# Side-chain swaps in a minibinder against a Mastigocoleus addiction module antitoxin

Target, an addiction module antitoxin from Mastigocoleus (possibly a single domain): MQNKSSFIHVEATTKFQRNIRILANKNRNIRNDIEPVIKQLESGDLPGYLVPGVGYTIFKLRVKNSDIQNGKNAEYQIIYYLKTATNIILVTIHNTMKSFSNYS

Starting minibinder: SEEEREERDEIAVPIAIAMIFYLLKIASPKFKKKLIKIFKNVEEQDSPEEALDAFDELLDVENEIEEDLEEERRRRRRRRRRRRR

A model of the two together, with the target as the first chain:
């Protein structure tokens, strides 16, 4: 079987790496939640919302947080940058933990 | 290498500034003070570390702006339904 060699190289900023380590303390499944997204990016699939009008090809991506239940709507939000056709930089990751009762 | 790590992180400065201007364009005036504060922090420090820290704040603000825009859409749908007569 011939391998398809179309891979995108995915890198991470120091902030992304640090945030993963911090989030892992309370969110034990974060690496399992994020790994499929990284593989998807490496295959050339670009999920998420393209942020318009910024002048850089920046995506905002929401990923389910499998460690959060009980009425909270929780997601990881990833900002990633398509630097070249074959290079992605994961800029940051943040955990959004909003209760339905805490609308401002 | 250290130089490659620094180069990768340095992209955060122009991207954060561009994101701030985008958010200023789409947000209601109540978000302006917070976005300008973030902009000043990023611009004055001219530091990849500060720009990367600013992205955490920018994500929070973007989420608030998104909720604000969604509430505006709901109000407009209610007005259209009431004015159909």
């Amino acid at each position: 079987m011939q391998n398809k060699s179309s891979f995108i190289h995915v890198e991470a900023t120091t902030k992304f790496q640090r945030n993963i380590r911090i989030l892992a303390n309370k969110n034990r499944n974060i690496r399992n939640d994020i790994e499929p997204v990284i593989k998807q990016l490496e295959s050339g699939d670009l999920p998420g919302y393209l942020v318009p009008g910024v002048g850089y090809t920046i995506f905002k991506l929401r990923v389910k947080n499998s460690d959060i239940q009980n009425g909270k709507n929780a997601e990881y939000q990833i900002i990633y940058y398509l630097k070249t056709a074959t290079n992605i930089i994961l800029v940051t990751i943040h955990n959004t933990m909003k209760s339905f009762s805490n609308y401002s | 290498s250290e130089e490659e790590r620094e180069e990768r992180d340095e992209i955060a400065v122009p991207i954060a500034i561009a994101m701030i201007f985008y958010l200023l364009k789409i947000a209601s005036p109540k978000f302006k003070k917070k976005l300008i504060k973030i902009f000043k922090n990023v611009e004055e420090q001219d530091s990849p570390e500060e720009a990367l820290d600013a992205f955490d704040e920018l994500l929070d603000v973007e989420n608030e702006i998104e909720e604000d825009l969604e509430e505006e859409r709901r109000r407009r749908r209610r007005r259209r339904r009431r004015r159909r007569r």

All structures and binding outcomes described here were computed, and none was measured in an experiment.

## Helices 1 and 3 of the binder

Trial 1 swapped Glu66 to Asp in the binder's helix 3, where the glutamate formed a salt bridge with the target's Arg62. Predicted affinity was essentially unchanged, and the starting design remained the parent. The shorter aspartate found no lasting partner, so this bridge probably contributed little.

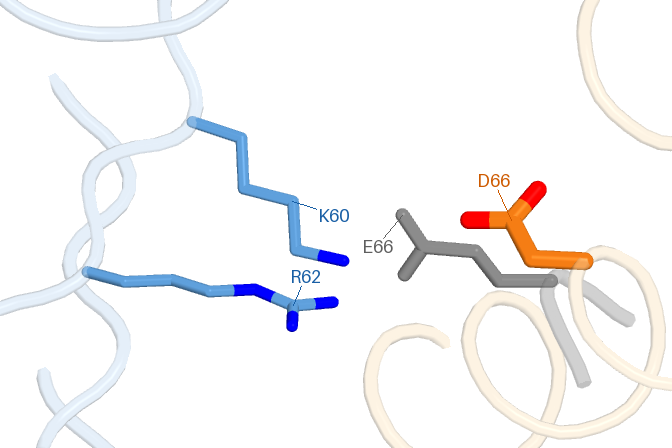
Glu66 to Asp near the target's Lys60 and Arg62, with the old side chain gray, the new one orange and target residues blue. Each close-up shows one of several predicted models, with close polar atoms joined by dashes; the text counts only contacts that most of the models share.

Trial 2 combined Asp9 to Glu and Ile15 to Gln, in helix 1, with Phe55 to Met in helix 3. Asp9 had hydrogen-bonded to the target's Thr14, Ile15 lay against its Tyr56, Ile58 and Tyr81, and Phe55 covered its Val91 and Thr92. The result was a large predicted loss, and the variant was dropped. It could not be placed reliably on the target. A polar amide in a hydrophobic patch was a plausible cause, though any of the swaps could have contributed.

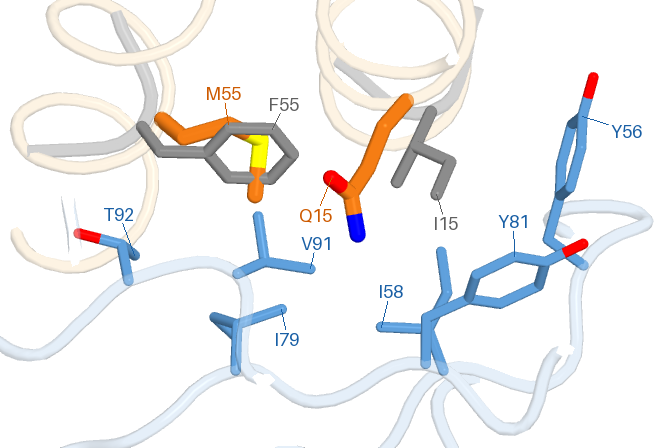
Ile15 to Gln and Phe55 to Met, laid onto the parent's pose, with the target's Tyr56, Ile58, Tyr81, Val91 and Thr92.

In trial 3 the swap was Tyr22 to Phe, in helix 1, where the ring rested on the target's Val51, Pro52 and Val54. The predicted effect was neutral, and the parent stayed. Phenylalanine kept the same contacts, suggesting that the hydroxyl was dispensable.

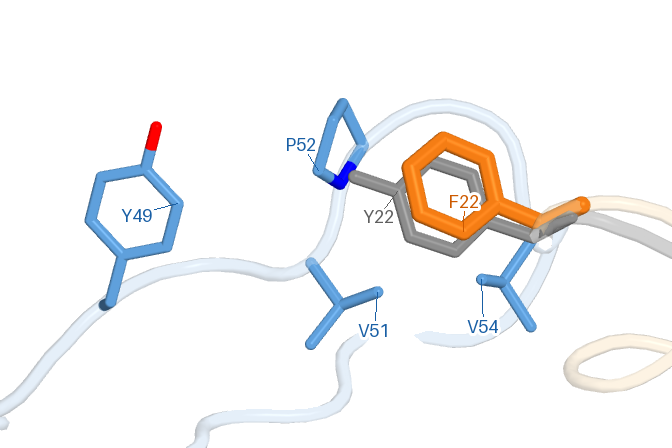
Tyr22 to Phe beside the target's Val51, Pro52 and Val54.

Trial 4 brought together Asp9 to Asn, Ile15 to Tyr and Asp56 to Thr. Asp9 and Ile15 held the target's Thr14 and its hydrophobic patch, respectively, while Asp56, in helix 3, paired with the target's Lys15 and hydrogen-bonded to its Asn19. Predicted affinity decreased sharply, and the swaps were discarded. No convincing complex emerged. Lost negative charges and a bulky ring in place of Ile15 were both reasonable suspects.

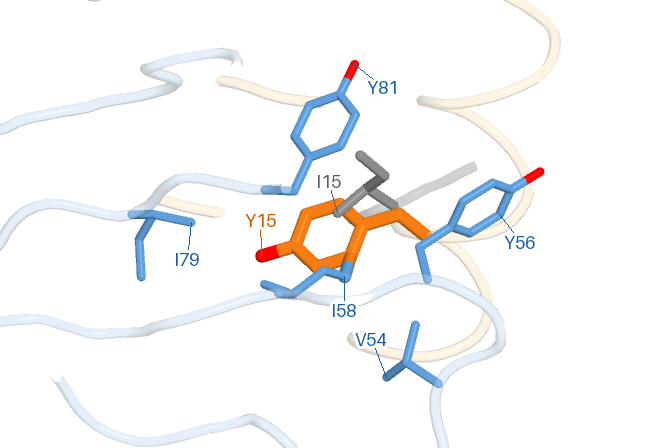
Ile15 to Tyr among the target's Val54, Tyr56, Ile58, Ile79 and Tyr81.

Trial 5 tried Arg8 to Tyr, Ile15 to Phe and Asp60 to Glu. Arg8, in helix 1, had formed a salt bridge with the target's Glu11, touched its Ile89 and hydrogen-bonded to its Ala12 backbone. Ile15 sat in the hydrophobic patch, and Asp60, in helix 3, hydrogen-bonded to the target's His94. This variant badly underperformed in silico and was set aside. Its binding mode was uncertain, but since phenylalanine is hydrophobic, any harm at position 15 probably came from shape.

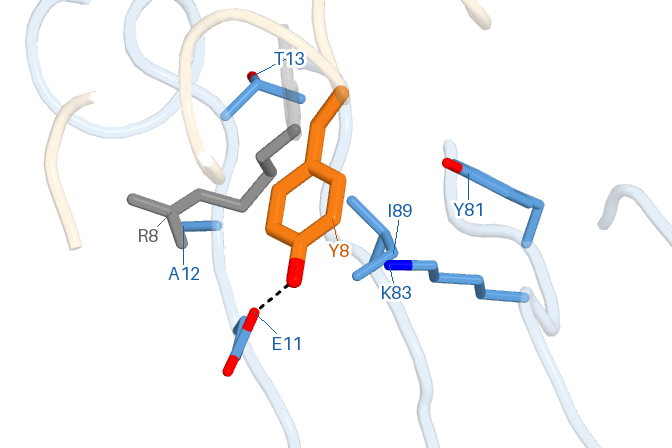
Arg8 to Tyr near the target's Glu11, Ala12, Thr13 and Ile89.

Trial 6 made the single swap Asp9 to Lys, replacing the residue that hydrogen-bonded to both the side chain and backbone of the target's Thr14. The predicted effect was negative, so Asp9 was retained. Lysine made no persistent contact, and the binder's Arg8 stopped packing against the target's Glu11, although the binder's Glu7 gained a salt bridge to the target's Lys83. Thr14 begins a target helix, where exposed backbone amides favor an acceptor such as aspartate. Lysine presumably could not fill that role.

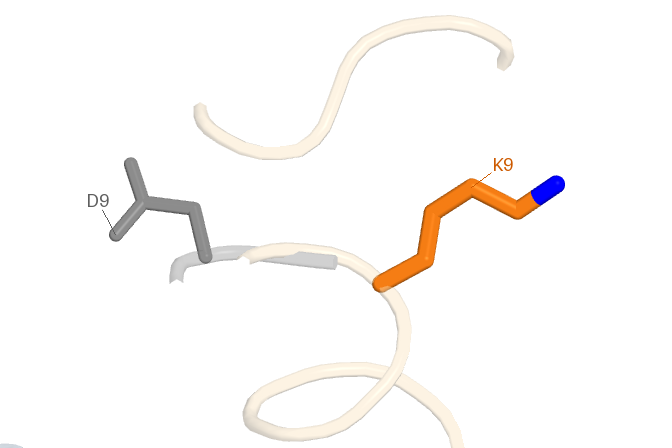
Asp9 to Lys, with the old binder laid onto the new pose and no target residue near enough to draw.

## Around the target's Val51 to Tyr56 loop, and the binder's tail

Trial 7 introduced Ala18 to Asp, Tyr22 to Asp and Phe55 to Val. Ala18, in helix 1, had faced the target's Val54 and Tyr56, Tyr22 lay along the same loop, and Phe55 covered the target's Val91 and Thr92. These swaps were expected to reduce affinity greatly and were not kept. The model gave no dependable pose. Carboxylates against a nonpolar loop would be costly to strip of water, and valine may have been too small to replace the ring.

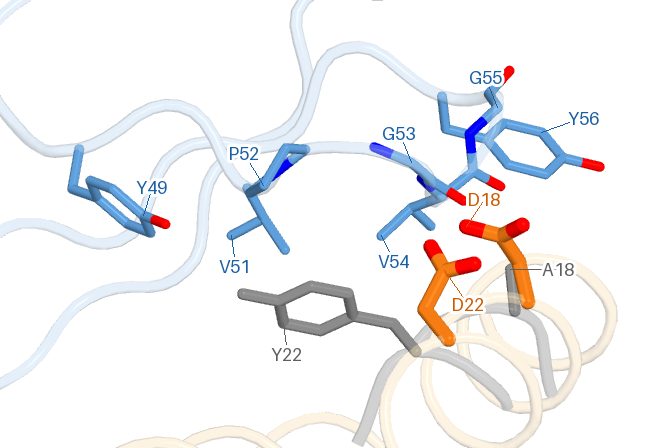
Tyr22 to Asp and Ala18 to Asp, laid onto the parent's pose, along the target's Val51, Pro52, Val54 and Tyr56.

Trial 8 swapped Arg80 to Gly near the end of helix 3, where the arginine had no regular contact with the target. Predicted affinity held level, and the parent stood. Glycine made no contact either, as expected for a position outside the interface.

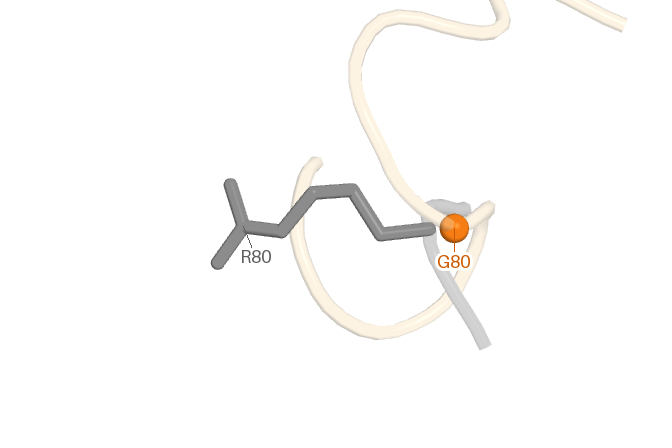
Arg80 to Gly, with no target residue close enough to show.

Trial 9 comprised Arg8 to Glu, Ala18 to Ile and Glu66 to Ser. Arg8 had paired with the target's Glu11 and Glu66 with its Arg62, while Ala18 touched its Val54 and Tyr56. A large predicted loss followed, leaving the parent in place. The complex was too uncertain to read contacts from. Glu8 may have repelled the target's Glu11, or Ile18 may have crowded the loop; trial 1 made the lost bridge at position 66 a less likely cause.

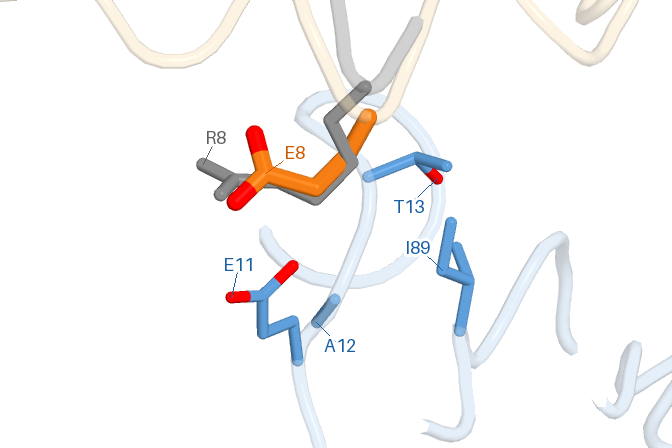
Arg8 to Glu beside the target's Glu11, Ala12, Thr13 and Ile89.

Trial 10 made only the swap Ala18 to Gly, removing the methyl group that met the target's Val54 and Tyr56. Predicted affinity increased, and this design became the parent. Glycine just grazed the target's Gly53 and Val54, but the binder's Ile11 now reached the target's Tyr56, and the binder's Met19 reached its Val54. Although glycine usually destabilizes helices, here it probably let helix 1 settle closer to the loop.

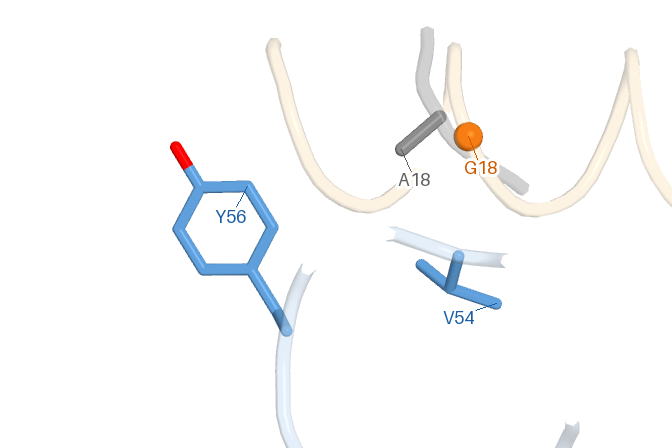
Ala18 to Gly facing the target's Val54 and Tyr56.

Trial 11 applied Ile15 to Trp, Gly18 to Trp and Tyr22 to Pro. Ile15 had occupied the hydrophobic patch, Gly18 skimmed the target's loop, and Tyr22 rested on the target's Val51 and Pro52. The predicted effect was strongly negative, and none was carried forward. No trustworthy pose was found. The tryptophans probably lacked room, and proline could have disrupted the helix.

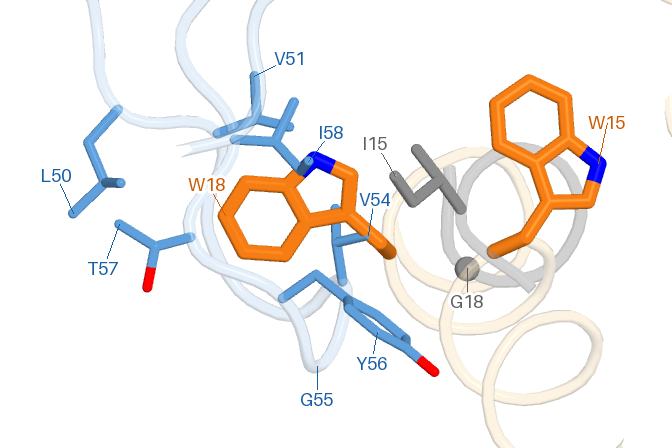
Ile15 to Trp and Gly18 to Trp, laid onto the parent's pose, against the target's Val51, Val54, Tyr56 and Ile58.

## Helix 1 and the rim of the interface

Trial 12 joined Arg8 to Ile, Pro14 to Asn and Ser47 to Thr. Arg8 had engaged the target's Glu11, Ala12 and Ile89, Pro14 touched its Tyr56 from within helix 1, and Ser47 sat in a binder loop without steady target contact. The variant outperformed the parent in silico by a wide margin and replaced it.

Ile8 gave up the salt bridge and backbone hydrogen bond, packing instead against the target's Glu11, Thr13 and Ile89. Asn14 still touched the target's Tyr56, and Thr47 stayed clear. The binder's Met19, Tyr22 and Glu49 picked up the target's Ile58, Gly53 and Thr14, respectively, while the binder's Leu52 left the target's Thr13. Compact nonpolar packing at position 8 and a more regular helix without proline could both have helped, but neither was isolated.

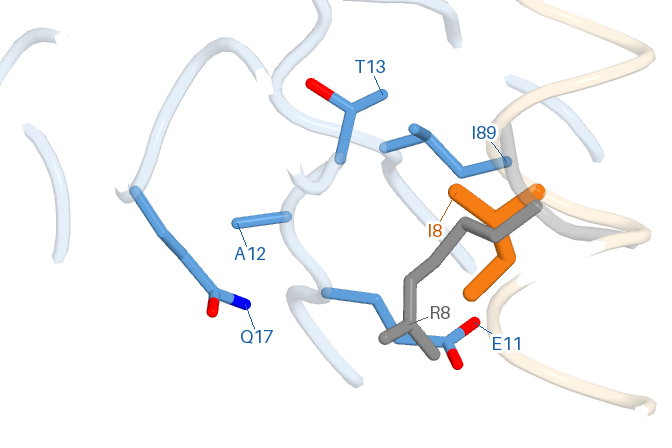
Arg8 to Ile among the target's Glu11, Ala12, Thr13, Gln17 and Ile89.

Trial 13 made three swaps in helix 1: Arg5 to Gln, Asn14 to Lys and Met19 to Ile. Arg5 had brushed the target's Thr14, Asn14 touched its Tyr56, and Met19 lay on its Val54 and Ile58. There was no clear predicted gain or loss, so the parent remained. Gln5 hydrogen-bonded to the target's Gln17 and Ala12 backbone, while the binder's Glu62 stopped packing on the target's Lys60. Lys14 and Ile19 preserved their predecessors' contacts, suggesting some freedom at both positions.

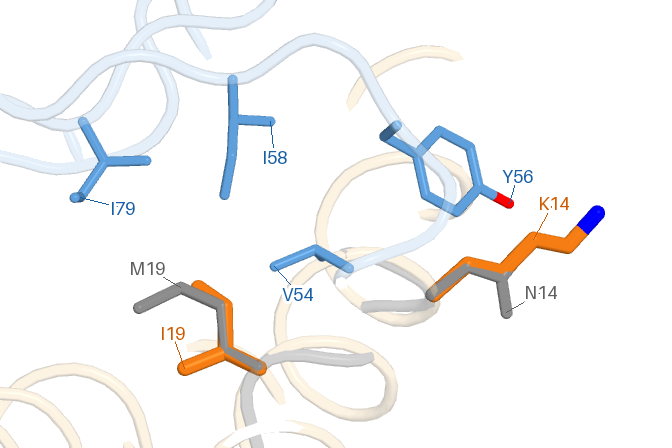
Met19 to Ile and Asn14 to Lys near the target's Val54, Tyr56, Ile58 and Ile79.

Trial 14 paired two reversions, Ile8 to Arg and Asn14 to Pro, with Glu62 to Met in helix 3. Ile8 had contacted the target's Glu11, Thr13 and Ile89, Asn14 its Tyr56, and Glu62 had formed a salt bridge with its Lys60. Predicted affinity decreased, and the parent was kept. Arg8 and Pro14 resumed their original contacts, and Met62 lay against the target's Val51 and Lys60 without the bridge. The contacts gained in trial 12 by the binder's Met19, Tyr22 and Glu49 disappeared despite Thr47. That pointed to position 8, position 14 or both as their source, although Met62 complicated the comparison.

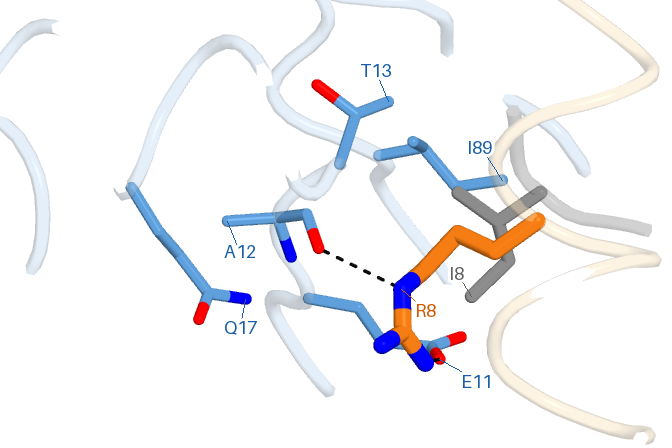
Ile8 to Arg beside the target's Glu11, Ala12, Thr13, Gln17 and Ile89.

Trial 15 consisted of Ala12 to Gly, Tyr22 to Arg and Glu49 to Ala. The binder's Ala12 had lightly touched the target's Thr13 and Val91, and Tyr22 lay on its Val51, Pro52 and Gly53. Glu49, in helix 3, met the target's Thr14 and paired with its Arg18. The variant matched the parent in silico and was not adopted.

Gly12 grazed only the target's Val91. Arg22 lay along the target's Val51 and Gly53 and hydrogen-bonded to its Pro52 backbone, while Ala49 kept the Thr14 contact and bonded to Arg18 through its own backbone. The binder's Ile11 gained the target's Lys83 and Ile89, Leu52 regained its Thr13, and Glu62 lost packing on its Lys60. Arginine's long aliphatic stem may have stood in for the ring.

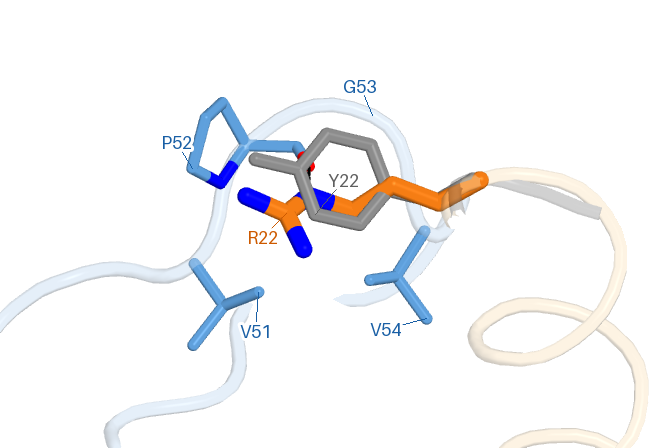
Tyr22 to Arg along the target's Val51, Pro52, Gly53 and Val54.

Trial 16 combined Ile11 to Arg, Tyr22 to Phe and Leu59 to Gln. Ile11 had leaned on the target's Tyr81 and Tyr22 on its loop, while Leu59, in helix 3, packed against its Ile79 and His94. The set was expected to reduce affinity and was rejected.

Arg11 packed on the target's Tyr56 and Tyr81 and hydrogen-bonded to the latter, and Phe22 added its Val54. Gln59 hydrogen-bonded to the target's Gln77 and kept His94, but left Ile79, which the binder's Met19 now touched. The binder's Asp56 switched its hydrogen bond from the target's Asn19 to His94, and the binder's Asp60 and Asn63 lost theirs to the target's His94 and Lys60, respectively. Since Phe22 had been neutral alone, the polar replacements at 11 and 59 were the likelier causes.

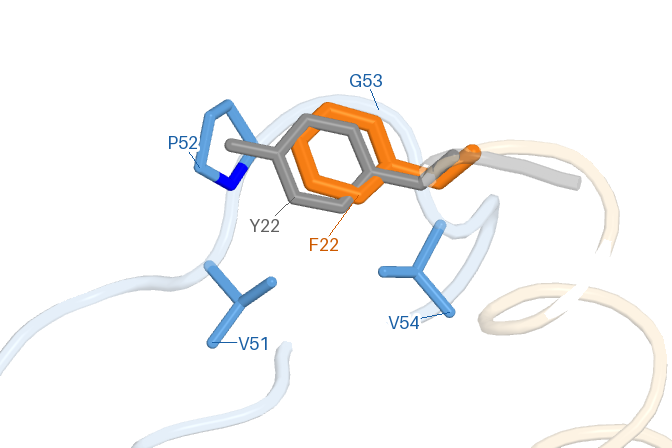
Tyr22 to Phe against the target's Val51, Pro52, Gly53 and Val54.

Trial 17 tried Ser28 to Ala in a binder loop, Phe39 to Leu in helix 2, and Glu49 to Ala. Only Glu49 had steady target contacts, with Thr14 and Arg18. Predicted affinity stayed about the same, as did the choice of parent. Ala28 and Leu39 remained off the interface, and Ala49 kept only the target's Thr14. As in trial 15, the salt bridge appeared expendable.

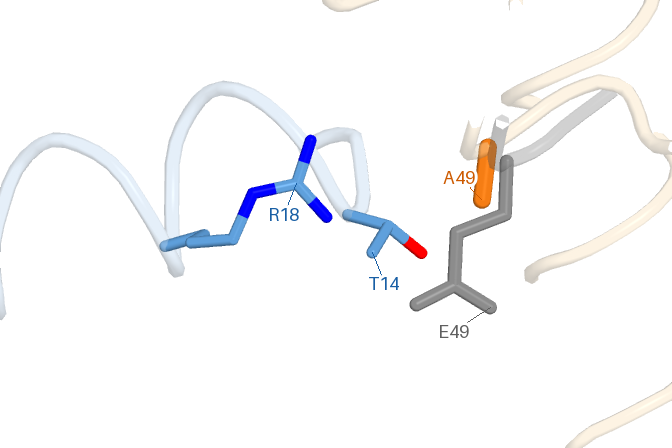
Glu49 to Ala near the target's Thr14 and Arg18.

## The whole interface

The best design came from trial 12 and carried Arg8 to Ile, Pro14 to Asn, Ala18 to Gly and Ser47 to Thr. It had a confidently modelled interface and a large predicted gain over the start.

Final sequence: SEEEREEIDEIAVNIAIGMIFYLLKIASPKFKKKLIKIFKNVEEQDTPEEALDAFDELLDVENEIEEDLEEERRRRRRRRRRRRR

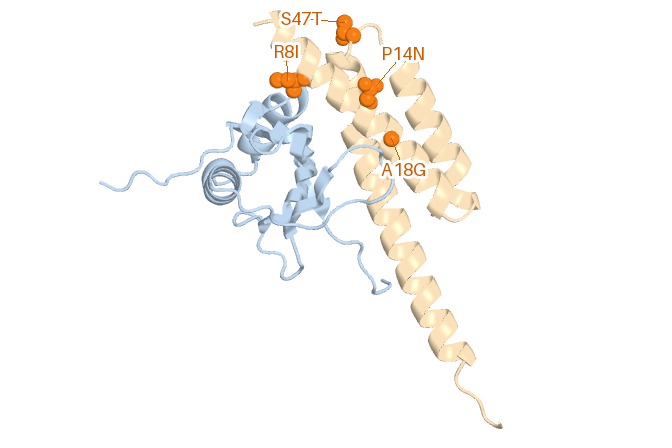
The final complex, with the target pale blue, the binder pale orange and side chains that differ from the start as orange spheres.

In helix 1, the predictions favored Asp9 against the target's Thr14 and glycine at 18 facing its Val54 loop. They also favored Ile8 together with a residue other than proline at 14, though these contributions were never separated. Ile15 packed on the target's Tyr56, Ile58 and Tyr81, and every replacement accompanied a large predicted loss, always alongside other swaps. Ile11 and methionine or isoleucine at 19 extended this nonpolar face, while position 22 accepted tyrosine, phenylalanine or, with other swaps, arginine.

In helix 3, the favored design kept hydrophobic Phe55 on the target's Val91 and Thr92, and Leu59 on its Ile79 and His94. The binder's Asp53 and Asp56 paired with the target's Lys15, Asp60 bonded to its His94, and Glu62 and Asn63 met its Lys60, though none was tested alone. The salt bridges from binder positions 49 and 66 seemed optional.

The predictions argued against lysine at binder position 9 and, less directly, against bulk at 15 or 18, acids facing the target's nonpolar loop, and polar replacements for Ile11, Ile15 or Leu59.